# Designing a minibinder against a bacterial YdhG-like domain-containing protein

Target, the YdhG-like domain-containing protein: MKSKAIVSKDVDSYLAKVPEPARSTLEKIRSIIRETAPDAEEVITYAIPGYKYHGMLVAFAAFKNHCSLFGMGKEATQVFKEELSEYKTSPGTIQFPQDKPLPKALVQKIVKMRMKQNEMRELTKIRKKAAIKKSATAKKSAAKK

Starting binder, the first template: MSAAELEKKYTKTLSEIFDLINEGGFDDDDDEDDEETRRERRRLRKLERMAMKAAKLYEALQQ

Computed backbone of the complex, before any changes:
Amino acid sequence: MKSKAIVSKDVDSYLAKVPEPARSTLEKIRSIIRETAPDAEEVITYAIPGYKYHGMLVAFAAFKNHCSLFGMGKEATQVFKEELSEYKTSPGTIQFPQDKPLPKALVQKIVKMRMKQNEMRELTKIRKKAAIKKSATAKKSAAKK
Amino acid sequence: MSAAELEKKYTKTLSEIFDLINEGGFDDDDDEDDEETRRERRRLRKLERMAMKAAKLYEALQQ
Repeated sequence: MKSKAIVSKDVDSYLAKVPEPARSTLEKIRSIIRETAPDAEEVITYAIPGYKYHGMLVAFAAFKNHCSLFGMGKEATQVFKEELSEYKTSPGTIQFPQDKPLPKALVQKIVKMRMKQNEMRELTKIRKKAAIKKSATAKKSAAKK
Repeated sequence: MSAAELEKKYTKTLSEIFDLINEGGFDDDDDEDDEETRRERRRLRKLERMAMKAAKLYEALQQ
């Protein structure tokens, strides 16, 4: 069976079930992401709110004692290490308090970096596929001779 | 398993899923399509296993 992130509930429904203060905190994070990546598709993925922009971008969720932003990436962890120093992090994930949204500028920088990475990854994949197809076609034509 | 333990495992599993997705740019310098294809297949199977695990943990947390 295909593993597919078919959204059975939208992000509004997810957030409506989140108690305060986390709901308001995540609504602020949501607003920042939508402003920074207006072309990203907002979905439920792995049962949490997420964003697709030339592939998976970022996601967020509320938990009993914290909120998390997922999909930051290893590069962002190093680049923004000083801004992240007060947060509990793992590679690519930031934990933050239910009542204290991540700073707007930090979220914007992370999202923009991830958007660029996804764009470049997609371009690289397209170029590789085109090169392979062109090479195979050339070999096939030469062999027919 | 307690709700707290389930939530911890769910959070960790989600982190691992997104870490794996963001490993993208399997920038292997080999020219063999067979090796790249095998690596991508292994990566996709791992993602599927982790997604199934996350779904089961999520369902358990809803009860």

All structures and binding effects described here are inferred by computation, not observed in experiments.

## The binder's second helix and connecting loop

Problem: What does A51I, in the binder's second helix, do to predicted affinity?

Solution: Predicted affinity falls, so the template is unchanged. Binder Ala51 rests against target Tyr46, and isoleucine meets the same ring without finding another partner. The space beside that ring probably suits a small side chain better than a bulky, branched one.

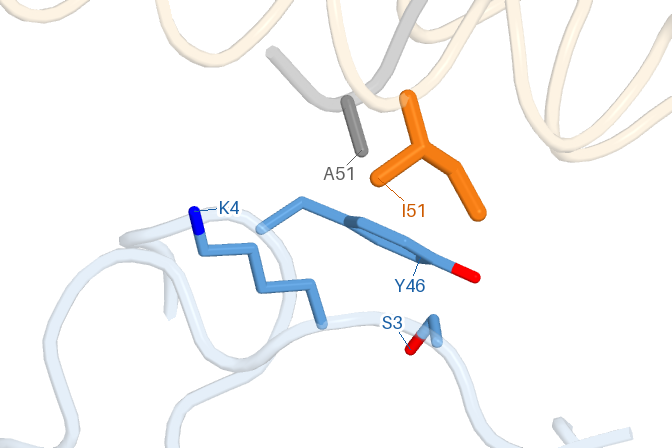
A51I beside target Ser3, Lys4 and Tyr46, with the old side chain in gray, the new one in orange and target residues in blue. The close-ups each come from a single predicted structure, whose polar contacts are dashed; a bond that most other predictions lack is treated as absent in the text.

Problem: How does the binder respond to D33A, which removes a negative charge from its loop?

Solution: The mutant is inferior by the score and is set aside. Neither aspartate nor alanine makes a lasting contact with the target here, so the contacts do not explain the loss. Longer-range attraction to the lysine-rich target is one possible role for the charge.

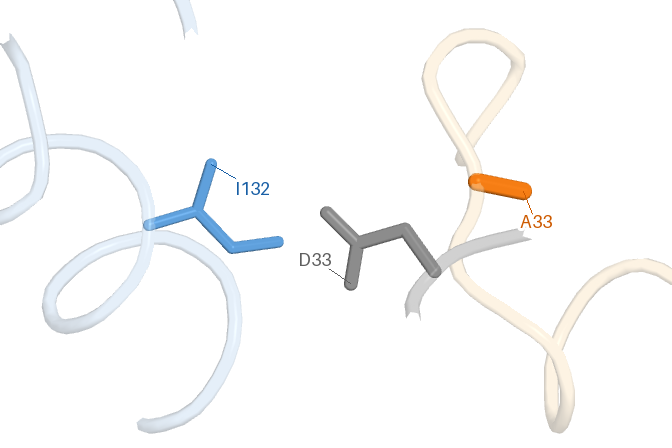
D33A, shown with target Ile132.

Problem: What follows from G25D, which adds a negative charge to the same loop?

Solution: Predicted affinity holds about level, and the template keeps Gly25. The glycine only grazes target Arg121, and the aspartate finds no stable partner despite its complementary charge. Elsewhere, binder Phe18 gains a contact with target Gly71, to no evident benefit.

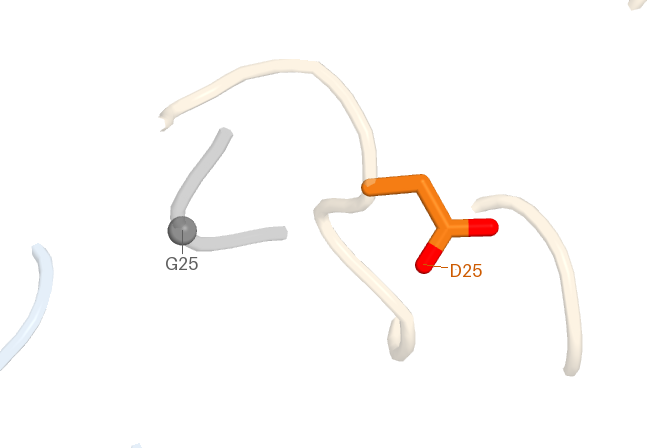
G25D, with the old binder laid onto the new pose and no target residue close enough to be drawn.

Problem: Y58V trades a ring in the second helix for a short, branched side chain. How does it fare?

Solution: The mutation is predicted to be tolerated, but brings no gain and is not adopted. Valine lies against target Ala47 just as tyrosine does, which suggests that this contact needs no aromatic ring. Binder Ser15 also loses touch with target Phe70, at no apparent cost.

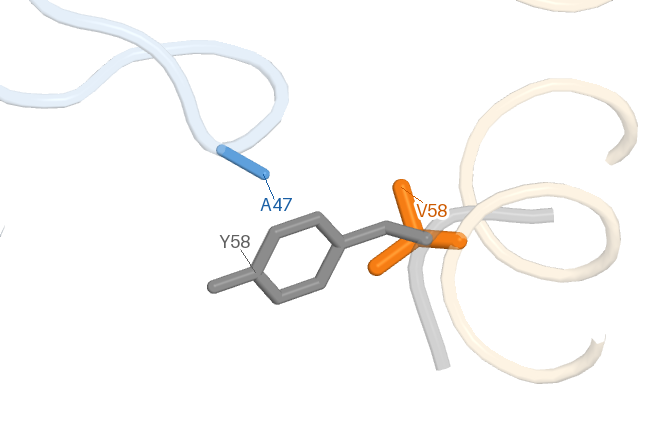
Y58V next to target Ala47.

## The first helix along target Phe63 and Phe70

Problem: What is the effect of L14A, midway along the binder's first helix?

Solution: L14A is predicted to be damaging, and leucine stays. Binder Leu14 spans target Ile48 and Phe70, whereas alanine reaches only Phe70. The binder shifts: its Glu7 leaves target Lys64 for His66, its Tyr10 settles against target Ile48, and its Thr11 parts from target Phe63. The movement may be a response to the hydrophobic space left empty.

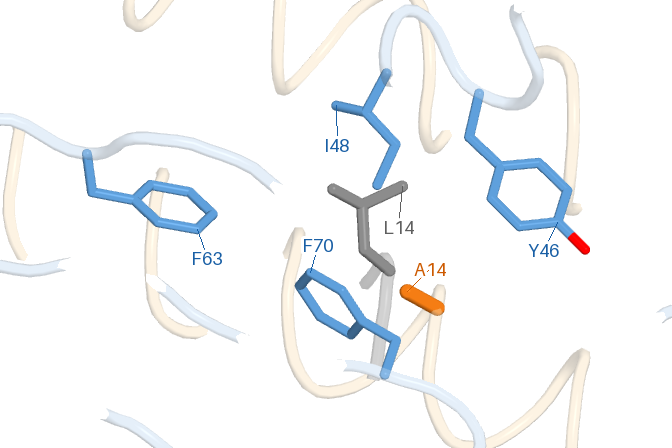
L14A among target Tyr46, Ile48, Phe63 and Phe70.

Problem: How does L14S, with a small polar side chain at that position, compare with the template?

Solution: By the score it is inferior, and it is dropped. Like alanine, serine keeps target Phe70 and loses Ile48. The pose moves again, with binder Glu7 switching from target Lys64 to His66, binder Thr11 leaving target Phe63, and binder Tyr10 meeting target Ile48 and Phe70. Serine seems too short, and perhaps too polar, for this oily patch.

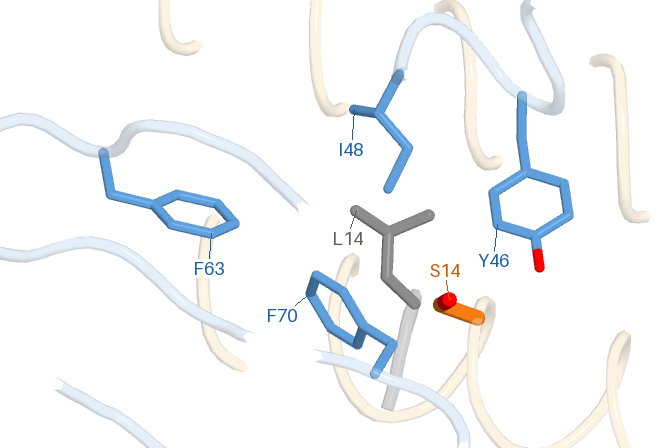
L14S with target Tyr46, Ile48, Phe63 and Phe70.

Problem: What happens with E7N/D19E, which alters acidic residues toward both ends of the first helix?

Solution: Predicted affinity falls, and neither mutation is kept. Binder Glu7 lies along target Phe63 and Lys64 and hydrogen-bonds to the Lys64 backbone; the shorter asparagine hardly reaches either. Binder Asp19 only brushes target Pro91 and Gly92, while glutamate sits against Pro91. The loss at position 7 may outweigh that gain, though the pair does not separate the two effects.

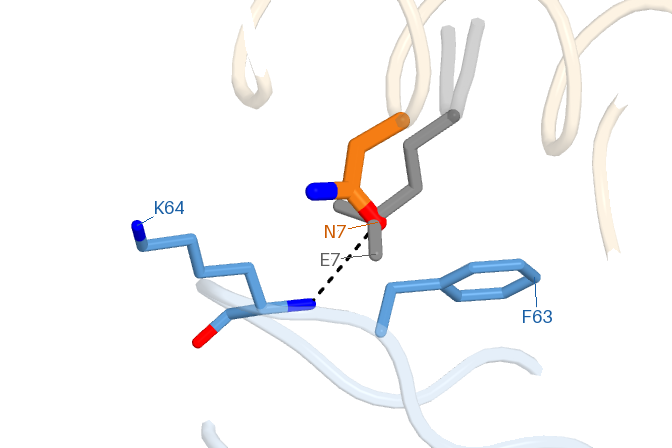
E7N beside target Phe63 and Lys64.

Problem: Where does L14I/S15A, a change to two neighbours in the first helix, leave predicted affinity?

Solution: It falls in the prediction, so the template stands. Isoleucine touches target Tyr46 and Phe70 in place of Ile48 and Phe70. Alanine gives up binder Ser15's contact with target Phe70 and its hydrogen bond to target Thr93, and merely skims Pro91.

The binder also shifts, its Glu7 moving from target Lys64 to His66, its Thr11 from target Phe63 to Thr93, and its Tyr10 onto target Ile48. Either the altered branching or the missing hydroxyl could be responsible.

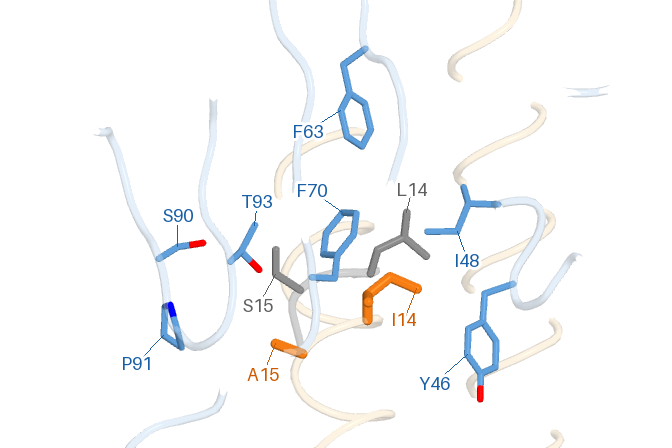
L14I/S15A with target Tyr46, Ile48, Phe63, Phe70, Pro91 and Thr93.

Problem: What does Y10P do in the binder's first helix?

Solution: It is predicted to be severely damaging and is rejected. Binder Tyr10 hydrogen-bonds to the backbone of target Tyr46 and leans on target Phe63. The mutant cannot be placed reliably on the target, so its contacts are unknown. Proline lacks both the aromatic ring and the hydroxyl, and with no backbone amide hydrogen it probably disturbs the helix too.

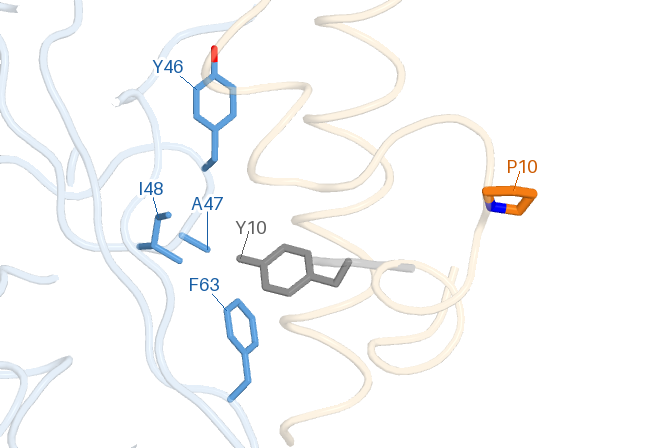
Y10P laid onto the earlier design's pose, with target Tyr46, Ala47, Ile48 and Phe63.

## Around target Met56 and Gly71

Problem: How does S15N/F18Y, which enlarges two side chains in the first helix, perform?

Solution: The mutant is far inferior by the score and is discarded. In the template, Ser15 hydrogen-bonds to target Thr93, and Phe18 nestles among target Tyr46, Ile48, Met56, Ala59 and Phe70. No trustworthy pose emerges for the mutant. Burying a tyrosine hydroxyl in that nonpolar pocket could be costly, but the asparagine may equally be at fault.

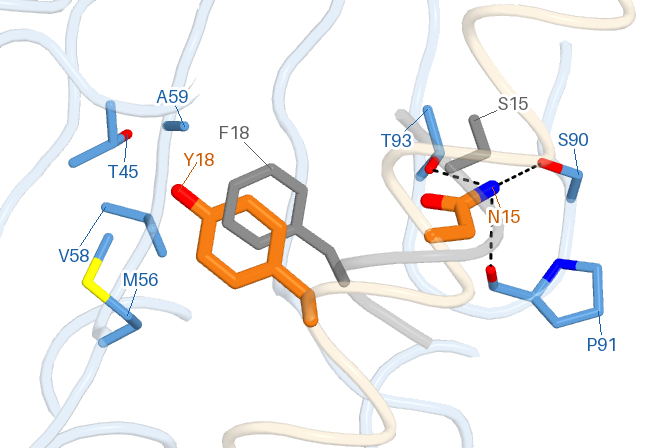
S15N/F18Y with target Thr45, Met56, Val58, Ala59, Ser90, Pro91 and Thr93.

Problem: N22V makes a polar position near the end of the first helix hydrophobic. What results?

Solution: Predicted affinity rises, and this mutant becomes the template. Binder Asn22 hydrogen-bonds to target Arg114 and the backbone of target Gly71. Valine instead presses against both, while its own backbone accepts a hydrogen bond from target Arg121. Polar side chains must shed water to bond, so close packing plus a backbone bond may be the better bargain here.

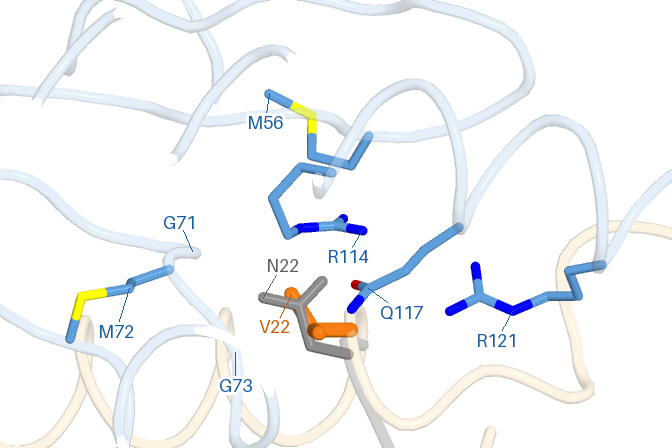
N22V among target Met56, Gly71, Gly73, Arg114, Gln117 and Arg121.

Problem: On the Val22 template, what comes of F18L/D28Q, with one mutation in the first helix and one in the loop?

Solution: Predicted affinity falls steeply, and both are left behind. Leucine retains target Met56, Ala59 and Phe70 but loses Tyr46 and Ile48. Glutamine gives up binder Asp28's faint contact with target Lys125, and a new salt bridge from binder Glu23 to target Lys74 does not compensate. An underfilled pocket is a plausible cause, although the lost loop charge may contribute.

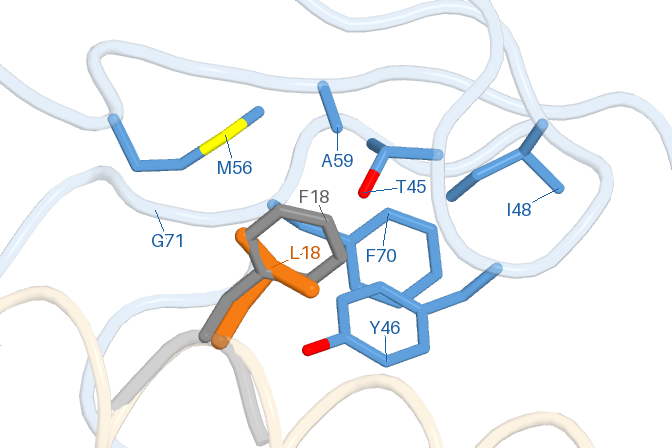
F18L with target Tyr46, Ile48, Met56, Ala59 and Phe70.

Problem: How does V22Y, which puts an aromatic ring near the end of the first helix, compare?

Solution: The two designs are about equal by the score, so Val22 remains. Tyrosine touches target Gly73 in place of Gly71, while preserving the contact with target Arg114 and the backbone hydrogen bond to Arg121. Those shared interactions appear to matter more than side-chain size.

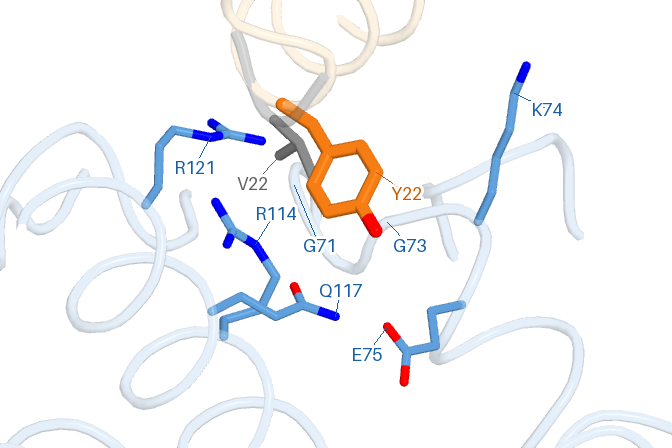
V22Y beside target Gly71, Gly73, Lys74, Arg114 and Arg121.

Problem: What does F18M, a flexible side chain in place of a ring, do on its own?

Solution: The mutation is predicted to be damaging and is not carried forward. Methionine keeps target Met56, Ala59 and Phe70 and adds Gly71, but loses Tyr46 and Ile48. Hydrophobicity alone seems insufficient: a slender, mobile chain probably fills this pocket less well than a broad, rigid ring.

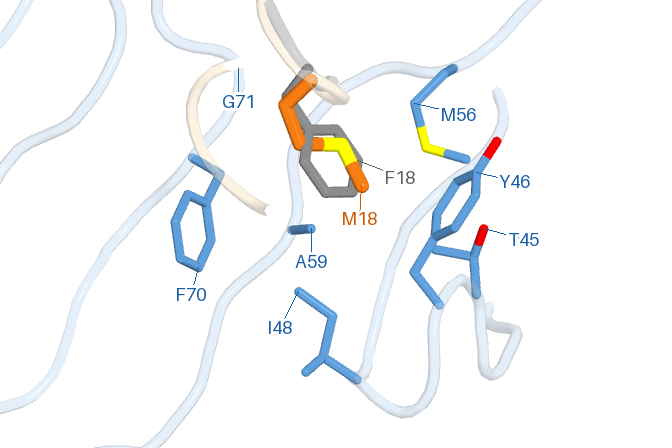
F18M with target Tyr46, Ile48, Met56, Ala59, Phe70 and Gly71.

## The rim and centre of the hydrophobic patch

Problem: What is the consequence of A51G, which removes a methyl group from the second helix?

Solution: Predicted affinity is essentially unchanged, and the template retains Ala51. Glycine scarcely reaches target Tyr46, so alanine's contact with that ring seems to contribute little. Taken with A51I, this suggests that the position mainly needs to stay small.

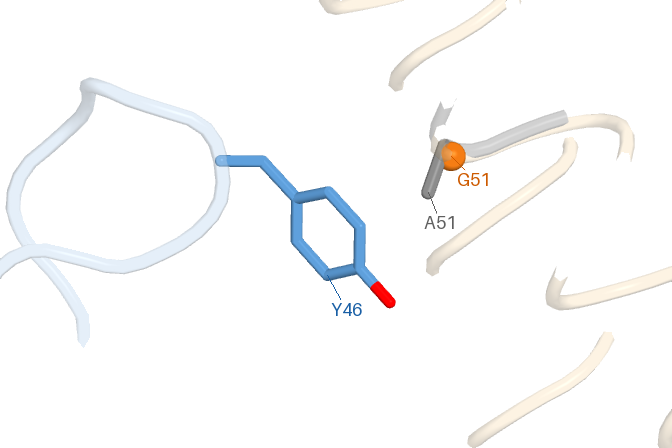
A51G next to target Tyr46.

Problem: How does E7W/E23Y, replacing two glutamates of the first helix with aromatics, turn out?

Solution: It is inferior by the score, and both glutamates stay. Tryptophan still lies against target Phe63 and Lys64 but loses the hydrogen bond to the Lys64 backbone. Where binder Glu23 only grazes target Arg121, tyrosine contacts target Gly73 and Lys74 and bonds to the Lys74 backbone.

Meanwhile, binder Tyr10 loses its hydrogen bond to target Tyr46, and binder Tyr58 leaves target Ala47. These losses may outweigh the new contacts, though neither mutation can be blamed alone.

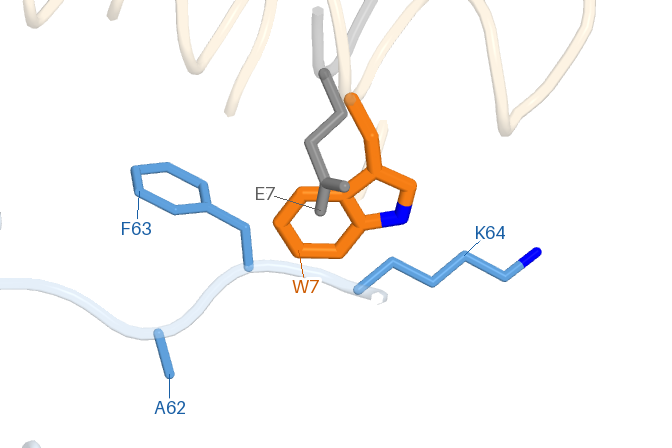
E7W beside target Ala62, Phe63 and Lys64.

Problem: T11V/F18W removes a hydroxyl and enlarges a ring in the first helix. What is the result?

Solution: The pair is predicted to be advantageous, and both mutations join the template. Valine touches target Phe63 as threonine does. Tryptophan gives up target Tyr46 and Ile48, keeps Met56, Ala59 and Phe70, and adds Leu57, Val58 and Gly71. Binder Asp19 now meets target Pro91, while binder Ser15 leaves target Phe70.

Leucine and methionine at position 18 lose the same two target residues without reaching Leu57 or Val58, so the wider ring may compensate by filling another part of the pocket. Neither mutation is tested alone, however, and the credit belongs to the pair.

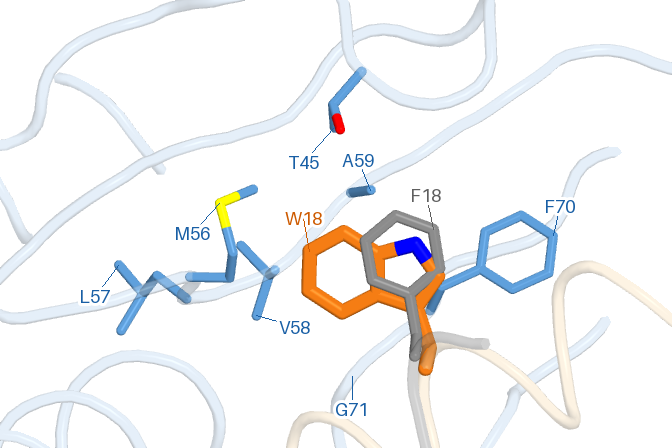
F18W among target Met56, Leu57, Val58, Ala59, Phe70 and Gly71.

## The whole interface

The best design is N22V/T11V/F18W. It is far superior to the starting binder by the score, and its interface is predicted with confidence.

Final sequence: MSAAELEKKYVKTLSEIWDLIVEGGFDDDDDEDDEETRRERRRLRKLERMAMKAAKLYEALQQ

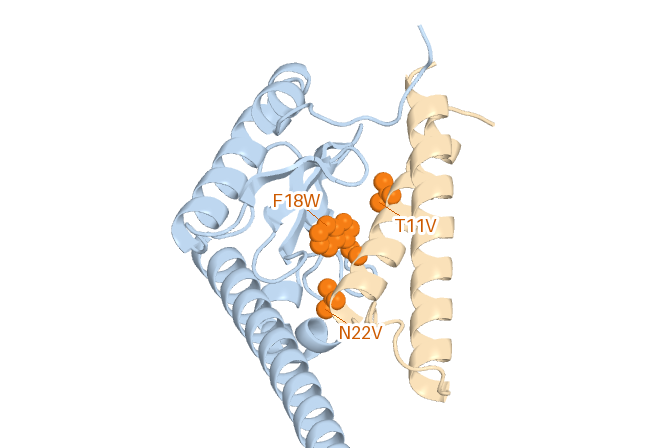
The whole final complex, with the target in pale blue, the binder in pale orange and the side chains changed by N22V/T11V/F18W as orange spheres.

The predictions favor a binder whose first helix carries the interface. At its centre they favor a large aromatic at position 18, against target Met56, Ala59 and Phe70, with tryptophan doing best when paired with binder Val11. Position 14 prefers leucine, which spans target Ile48 and Phe70. Position 22 takes valine or tyrosine against target Arg114, with its backbone bonded to target Arg121.

Around this core, the favored designs keep three polar anchors: binder Glu7 to the backbone of target Lys64, binder Tyr10 to the backbone of target Tyr46, and binder Ser15 to target Thr93. In the final model, binder Glu23 and Glu36 also form salt bridges with target Lys74 and Lys128, respectively, though their separate worth is untested. On the second helix, position 51 is best kept small, while position 58 accepts tyrosine or valine.

The predictions argue against proline at binder position 10, small side chains at 14, a nonaromatic chain at 18, branched bulk at 51, and replacing the loop's Asp33 with alanine. Isoleucine at 14 and tyrosine at 18 also call for caution, although each is seen only alongside a second mutation.